What a bacterial cyclase family protein asks of a small binder

An arginine is the residue to notice first on this target. It is a long, positively charged side chain on a strand whose neighbours are mostly oily: valine, phenylalanine, alanine and isoleucine. Close by, a tryptophan on a helix offers a broad aromatic face. How should a small protein meet a surface that is greasy in most places and charged in one?

The target is a cyclase family protein from Bacteria, and the sequence shown may be only one domain of it. The binder is a minibinder of 83 residues. Every structure and every binding outcome below was computed by a structure prediction model; nothing was measured.

Target sequence: MWRNGRKFFCLFKVVGFLLVNALTRLDGDQNEHLTVEGLKKWEADHGQIPAGAFVAMRTDWSKRWLDGAKMENKDAKGVSHYPGWSLPALKYLYEEGKITASGHETTGTDPGVATTKDDYSLETYILSTNHYQIELLTNLDQVPESGAIVVISFPKPKGGSGFPARVFAILP

Starting binder sequence: LKIVQLQVSEDKKNPQFADKEAAKKFARENGAYLDEKGNLVDEEIIELFDHEGRLVRLKTIQTLEYDEEGNLISNTLEVTEID

Structure prediction before any mutation:
Amino acid sequence: MWRNGRKFFCLFKVVGFLLVNALTRLDGDQNEHLTVEGLKKWEADHGQIPAGAFVAMRTDWSKRWLDGAKMENKDAKGVSHYPGWSLPALKYLYEEGKITASGHETTGTDPGVATTKDDYSLETYILSTNHYQIELLTNLDQVPESGAIVVISFPKPKGGSGFPARVFAILP
Amino acid sequence: LKIVQLQVSEDKKNPQFADKEAAKKFARENGAYLDEKGNLVDEEIIELFDHEGRLVRLKTIQTLEYDEEGNLISNTLEVTEID
């Protein structure tokens, strides 16, 4: 009956959809893509990422939002240097780790060095596997590496348009 | 209950309006309302299980503030636990 990203039943919920997941906040690289080697080192230091998690990649890039030039981080050759994911890392998380979803602070999945060349292959991977990501996350420096719950309240379906999704963490 | 808002006013999915009459129409059609300052407000009650497996009920209040030109200048989320 429910079309959902929800992990539980809400007996008194009005129309709309709710996603509730264990939140893993990992550390990304500010100028490079996240590698599977970096992920495995992170897990050695902080524990294995659980199946079903929502994985948020912290890069502090959201602190640049009011400055488009700092967001793009272009070098003298016009190449953008904002962080992103890598295909081995995404496959490790989704295919081996069985995570539910992921999120980042930039506007897209691909790092700036790839999008400068019109390479959006990581976004294509996510869509081709019927997964999704949440973009433009912020305040990840206030979220612990584990123990939080992420809540995503999707807008009501009536009227064809509604309020934007509400995305917040409940801290342990 | 400690809450951290993970998305703010830069979300491109925030509704856009040409004028205040369009915002009022949007509010009526979506079960929202305008406050005394003309901000667009939506309230929601959600239920979930916390870290200890207890059922909790949360009230969320999302407030969208627009300038006189219709540009979004604030997206604030208040989340409180209720009985």

The arginine is R166 of the target, and the tryptophan is W65. In the starting model, binder residues D42 and E44 both form salt bridges with R166, while the binder's first strand runs along target residues 167 to 171. Each round below tests one or more replacements against the running best, which at first is the starting design.

Determine whether predicted binding rises after Q5E+L55F, one replacement on the binder's first strand and one on its fourth.

Prediction: no, it stays about flat, and the running best is kept. E5 keeps the backbone hydrogen bond to target N139 and adds a salt bridge with R166, as opposite charges can. Position 55 has no steady target contact before or after. The pose also shifts, so the new bridge cannot be judged alone.

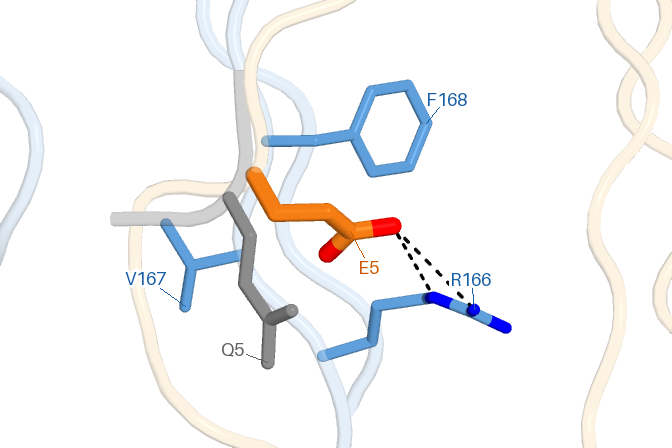
Close-up of Q5E near target residues R166, V167 and F168, with the old side chain gray, the new one orange and the target blue. These views use one predicted model apiece and draw its polar contacts as dashes; the description keeps to bonds found in a majority of the models.

With respect to the target, is the I3L+E47Q variant predicted to bind more tightly than the running best? Position 3 is on the first strand, position 47 on the third.

Prediction: no; binding is weaker, and the variant is dropped. L3 still touches target F168 and I170, just as I3 does. E47 has only a faint contact with F12 and L18, and Q47 has none. These contacts do not really explain the drop.

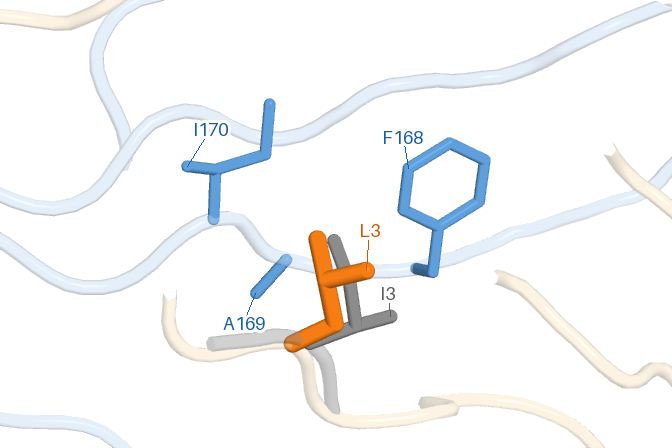
Close-up of I3L with target residues F168, A169 and I170.

Would I3N+D11N+E44L leave the target bound more firmly, in the model, than the running best does? The three sites are on the first strand, in a loop and on the third strand.

Prediction: no, far less firmly, so nothing is carried forward. N3 keeps F168 but loses I170. L44 gives up E44's hydrogen bond to S153 and salt bridge with R166, touching V14 instead in a shifted pose. Probably a polar side chain at 3 and an uncharged one at 44 both fit poorly, but the round cannot separate them.

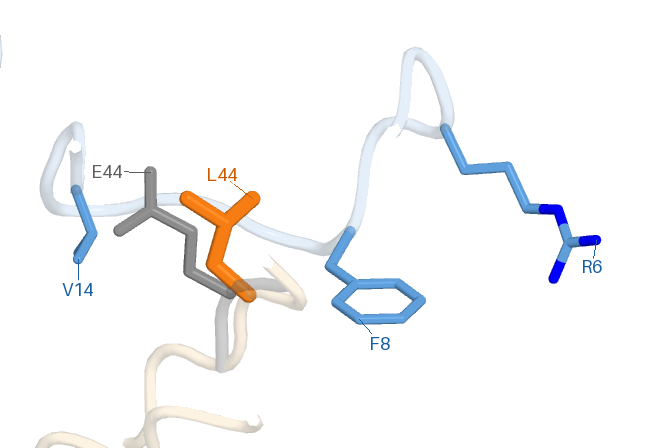
Close-up of E44L near target residues R6, F8 and V14, with the old binder laid onto the new pose.

Does D42I+L55F tend to improve or spoil predicted binding to the target? Position 42 is on the third strand, and L55F returns from the first round.

Prediction: it tends to improve it, and both replacements join the running best. D42 touches F163 and bridges to R166; I42 keeps the first contact and gives up the second. F55 still has no steady contact. A likely reason is that an oily side chain suits F163, while E44 still answers the arginine's charge.

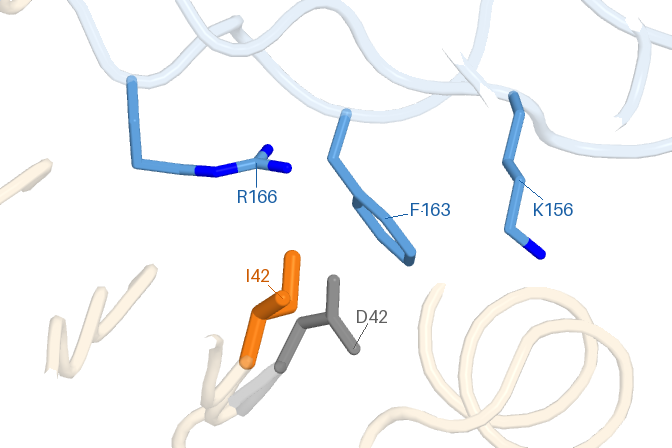
Close-up of D42I with target residues K156, F163 and R166.

Is the E44S+F49W variant, changed at two sites on the third strand, predicted to hold onto the target as well as before?

Prediction: yes, about as well, though no better, so the running best stands. S44 loses the bond to S153 and the bridge to R166, keeping only a slight touch on R166. W49 grazes I149 much as F49 does. The contacts do not show why so visible a loss costs so little; W49 may or may not be compensating.

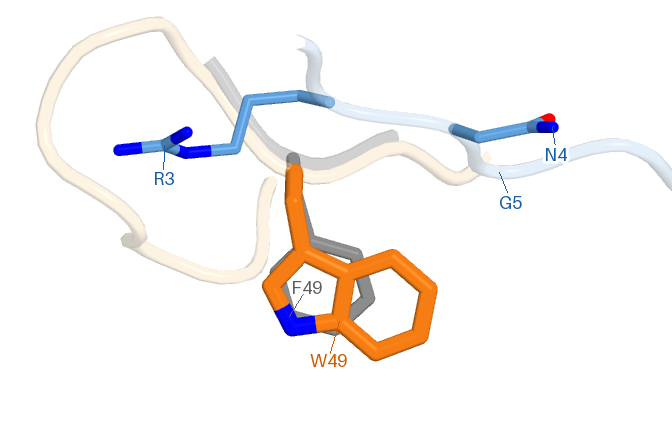
Close-up of F49W near target residues R3, N4 and G5.

Determine whether predicted binding rises after S9L+E10P+I46V, two neighbouring loop replacements and one on the third strand.

Prediction: yes, it rises, and all three are carried forward. S9 touches only W65, whereas L9 reaches S62, W65 and T138 and adds a backbone pairing with L136. P10 trades E10's contact with P164 for W65, including a backbone hydrogen bond. V46 keeps L18 but loses V151 and F168. The gain plausibly comes from the oilier loop against W65, though the three are not tested apart.

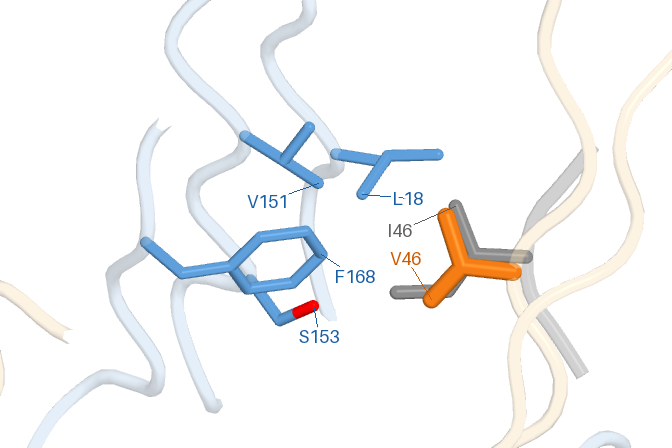
Close-up of I46V with target residues L18, V151, S153 and F168.

With respect to the target, is the K12N+E43D+H51F variant predicted to bind more tightly than the running best? Positions 12 and 51 lie in loops, 43 on the third strand.

Prediction: no; binding is weaker, and the running best is unchanged. N12 barely reaches W65, which K12 covers. D43 loses a backbone hydrogen bond to target K13. H51 bonds to the backbone of G147 and touches I149, I170, L171 and P172; F51 keeps only I149 of these, adding A22 and A148. Phenylalanine cannot replace histidine's side-chain hydrogen bond, which may be part of the cost.

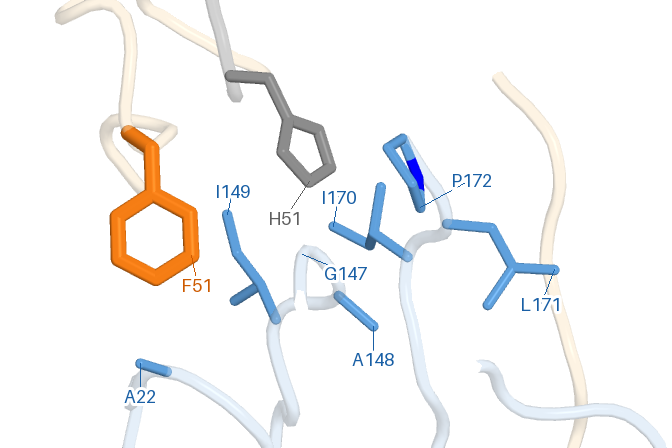
Close-up of H51F among target residues A22, G147, A148, I149, I170, L171 and P172.

Would L9T+P10I+F49I leave the target bound more firmly, in the model, than the running best does? The first two are in the loop facing W65, the third on the third strand.

Prediction: no, far less firmly, and the variant is set aside. T9 barely touches W65, losing S62, T138 and the backbone pairing with L136. I10 loses its backbone bond to W65. I49 grazes I149 as F49 does. The smaller, more polar threonine probably covers this patch less well than leucine.

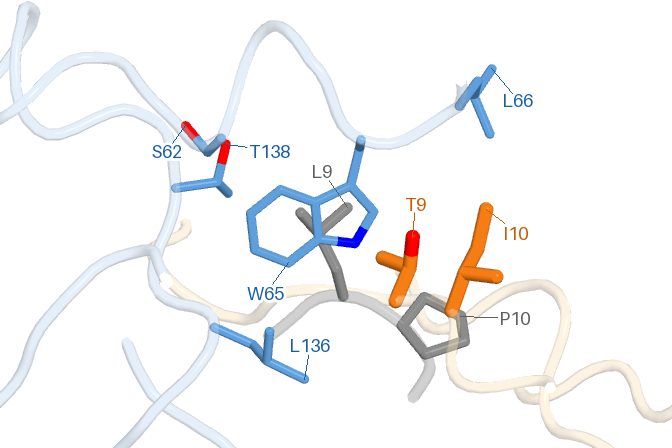
Close-up of L9T and P10I with target residues S62, W65, L66, L136 and T138.

Does L6E+K12S+L77V tend to improve or spoil predicted binding to the target? Positions 6 and 12 are in loops, 77 on the fifth strand.

Prediction: it tends to spoil it, and badly; the running best stays. E6 keeps its backbone pairings with T138 and V167 but loses N139 and L140. S12 no longer touches W65, and V77 keeps R166 but not F168. The likeliest strain is a charged side chain among oily ones at position 6, though the others may add to it.

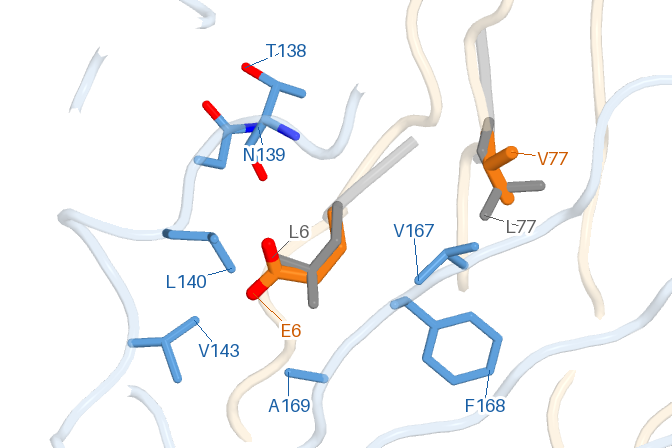
Close-up of L6E and L77V near target residues T138, N139, L140, V143, V167, F168 and A169.

Is the L9S+P10Y variant, with both replacements in the W65 loop, predicted to hold onto the target as well as before?

Prediction: no, it holds on less well, and it is not kept. S9 still touches W65 but loses S62, T138 and the pairing with L136. Y10 only grazes W65 and L136, without P10's backbone bond. As with T9, a small polar side chain appears to leave oily surface uncovered; what tyrosine alone does is unknown.

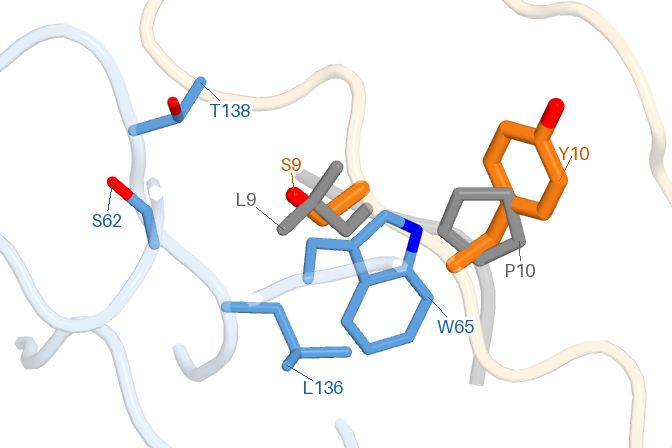
Close-up of L9S and P10Y with target residues S62, W65, L136 and T138.

Determine whether predicted binding rises after Q5E+Q7P, on the first strand and in the loop just after it.

Prediction: yes, it rises, and both replacements join the running best. E5 keeps the backbone bond to N139, this time without a bridge to R166. Q7's side chain bonds to the backbone of A165 and V167; P7 gives those up and pairs with T138 through its backbone. Proline's stiffness may help hold the loop in place, but E5 changes alongside it.

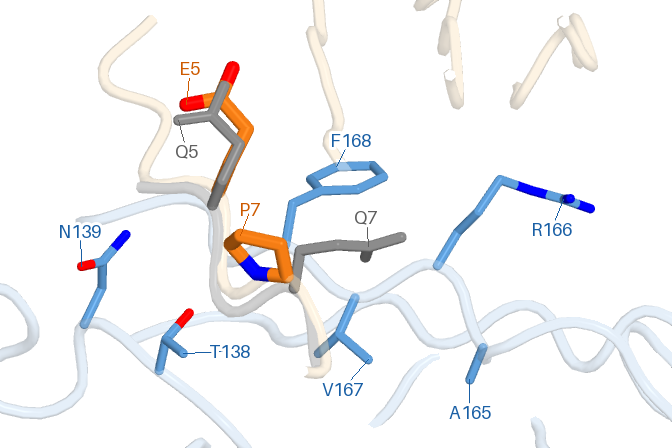
Close-up of Q7P and Q5E with target residues T138, N139, A165, R166, V167 and F168.

With respect to the target, is the Y33L+Q62K+L77F variant predicted to bind more tightly than the running best? These sites are on the second, fourth and fifth strands.

Prediction: no; binding is far weaker, and nothing is kept. Position 33 has no steady contact either way. K62 loses Q62's hydrogen bonds to R166 and to the backbone of P164. F77 keeps F168 but loses R166 and V167. Lysine beside arginine sets like charges together, a probable part of the problem.

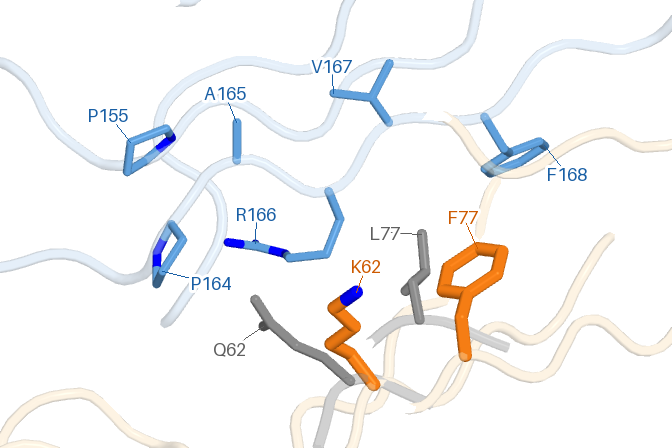
Close-up of Q62K and L77F near target residues P155, P164, A165, R166, V167 and F168.

Would V4Y+E44V+N75Y leave the target bound more firmly, in the model, than the running best does? The sites are on the first, third and fifth strands.

Prediction: no, far less firmly, so the running best remains. Y4 keeps every contact of V4: Q142, L171 and the backbone pairing with A169. V44 loses S153 and R166, and Y75 moves from P164 to R166. Since S44 loses much the same bonds in a round that comes out level, the contacts do not settle the cause.

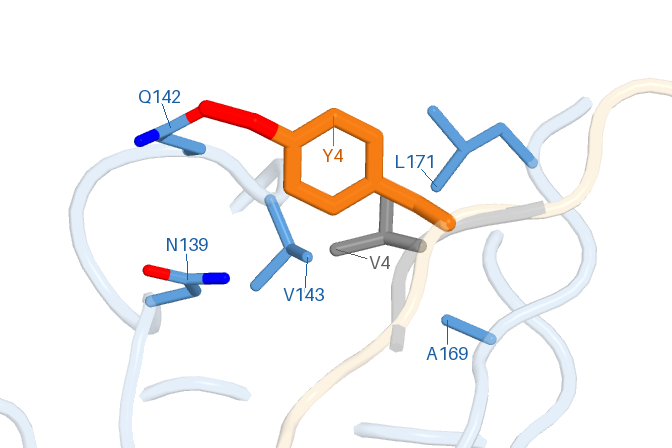
Close-up of V4Y with target residues N139, Q142, V143, A169 and L171.

Does E5R+L9P+I42D tend to improve or spoil predicted binding to the target? The sites are on the first strand, in the W65 loop and on the third strand.

Prediction: it tends to spoil it severely, and it is dropped. R5 keeps the backbone bond to N139. P9 holds W65, L136 and T138 but loses S62 and the backbone pairing with L136. D42 regains the bridge to R166 and gives up F163. That bridge evidently does not rescue the variant, perhaps because F163 prefers an oily partner.

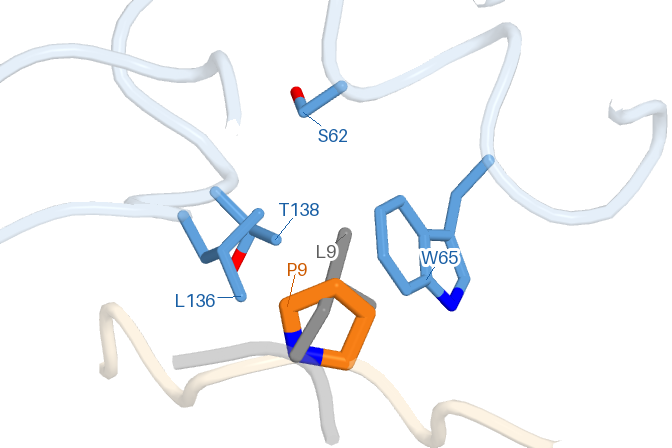
Close-up of L9P with target residues S62, W65, L136 and T138.

Is the D11L+Q62Y+N75I variant, changed in a loop and on the fourth and fifth strands, predicted to hold onto the target as well as before?

Prediction: no, it holds on less well, and the running best stands. L11 makes a fuller contact with L136, and I75 keeps P164. Y62 bonds to the backbone of P164 and A165 but loses the hydrogen bond to R166. That lost polar partner may matter, though K12 also loses W65 and L77 loses V167.

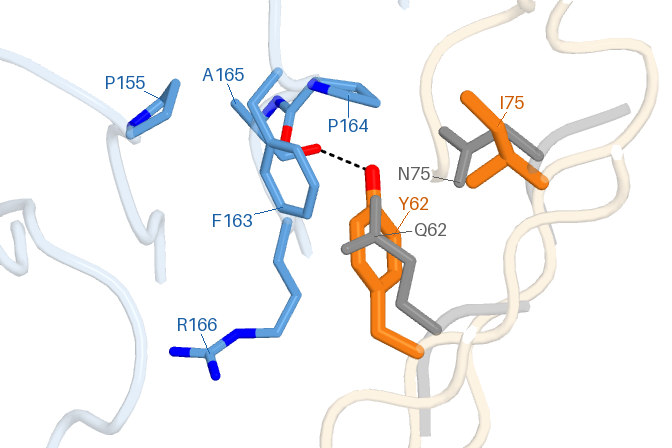
Close-up of Q62Y and N75I near target residues P155, F163, P164, A165 and R166.

Determine whether predicted binding rises after I3A+L6D+E43P, on the first strand, in the loop after it and on the third strand.

Prediction: no, it falls a long way, and nothing is carried forward. The model settles on no reliable placement, so there are no new contacts to read. In the running best, I3 touches F168, and L6 sits among N139, V143, V167 and F168. A charged aspartate in that oily setting is a plausible cause, in line with L6E.

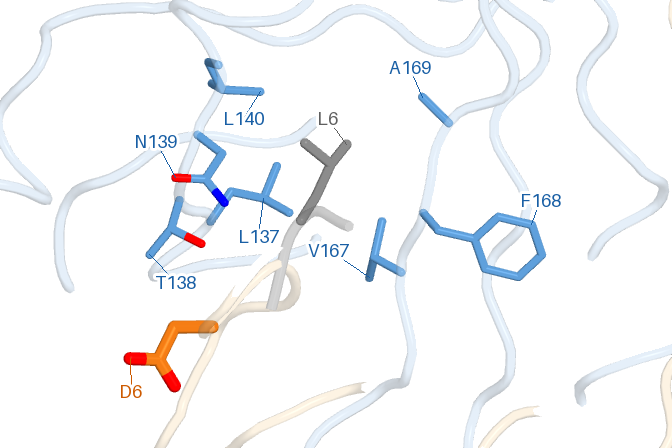
Close-up of L6D, laid onto the earlier design's pose, near target residues L137, T138, N139, L140, V167, F168 and A169.

With respect to the target, is the P7M+V8M variant, with two neighbouring loop replacements, predicted to bind more tightly than the running best?

Prediction: no; binding is far weaker. M7 loses P7's backbone bonds to T138 and touches V167 instead. M8 moves from L136 and P164 to S62, W65, L136 and T138, and L9 loses T138. More contact at position 8 does not help here; flexible methionine may hold the loop less firmly than proline.

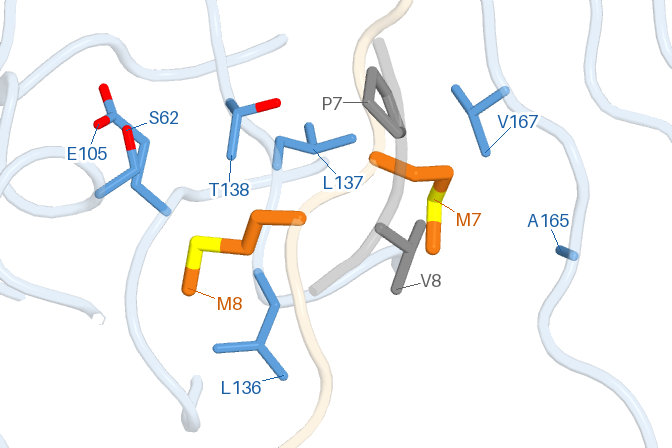
Close-up of V8M and P7M with target residues S62, E105, L136, L137, T138, A165 and V167.

The overall best is therefore the design formed by Q5E+Q7P, built on the two earlier gains. It is predicted to bind far better than the start, and its modelled interface is confident.

Final binder sequence: LKIVELPVLPDKKNPQFADKEAAKKFARENGAYLDEKGNLVIEEIVELFDHEGRFVRLKTIQTLEYDEEGNLISNTLEVTEID

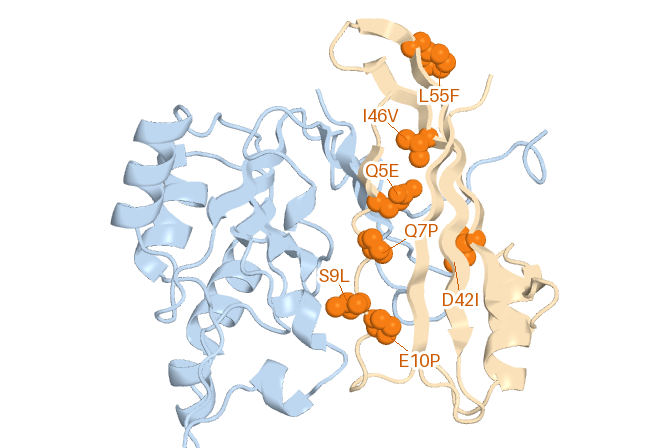
The whole final complex, with the target pale blue, the binder pale orange and the side chains that differ from the start shown as orange spheres.

What, then, does this target want? The predictions favor an oily, well-ordered loop at binder positions 6 to 10. Position 6 wants leucine among V143, V167 and F168, and both rounds that put an acid there fall far. Position 9 wants leucine over S62, W65 and T138; serine, threonine and proline all appear in losing rounds. Prolines at 7 and 10 accompany gains, and replacing either accompanies a loss.

Near R166 the need is mixed. Position 42 favors isoleucine against F163, even at the price of a salt bridge. E44 can then meet the charge, although serine there comes out level in one round. Position 62 favors glutamine, which bonds to R166 without adding positive charge, and position 77 favors leucine over valine or phenylalanine. At the edges, isoleucine at 3, lysine at 12 and histidine at 51 look worth keeping.

What should be avoided is charge at position 6, small polar side chains at 9 and lysine at 62. Most of these replacements are tested in company, so each lesson is a lean in the predictions, not a proven rule.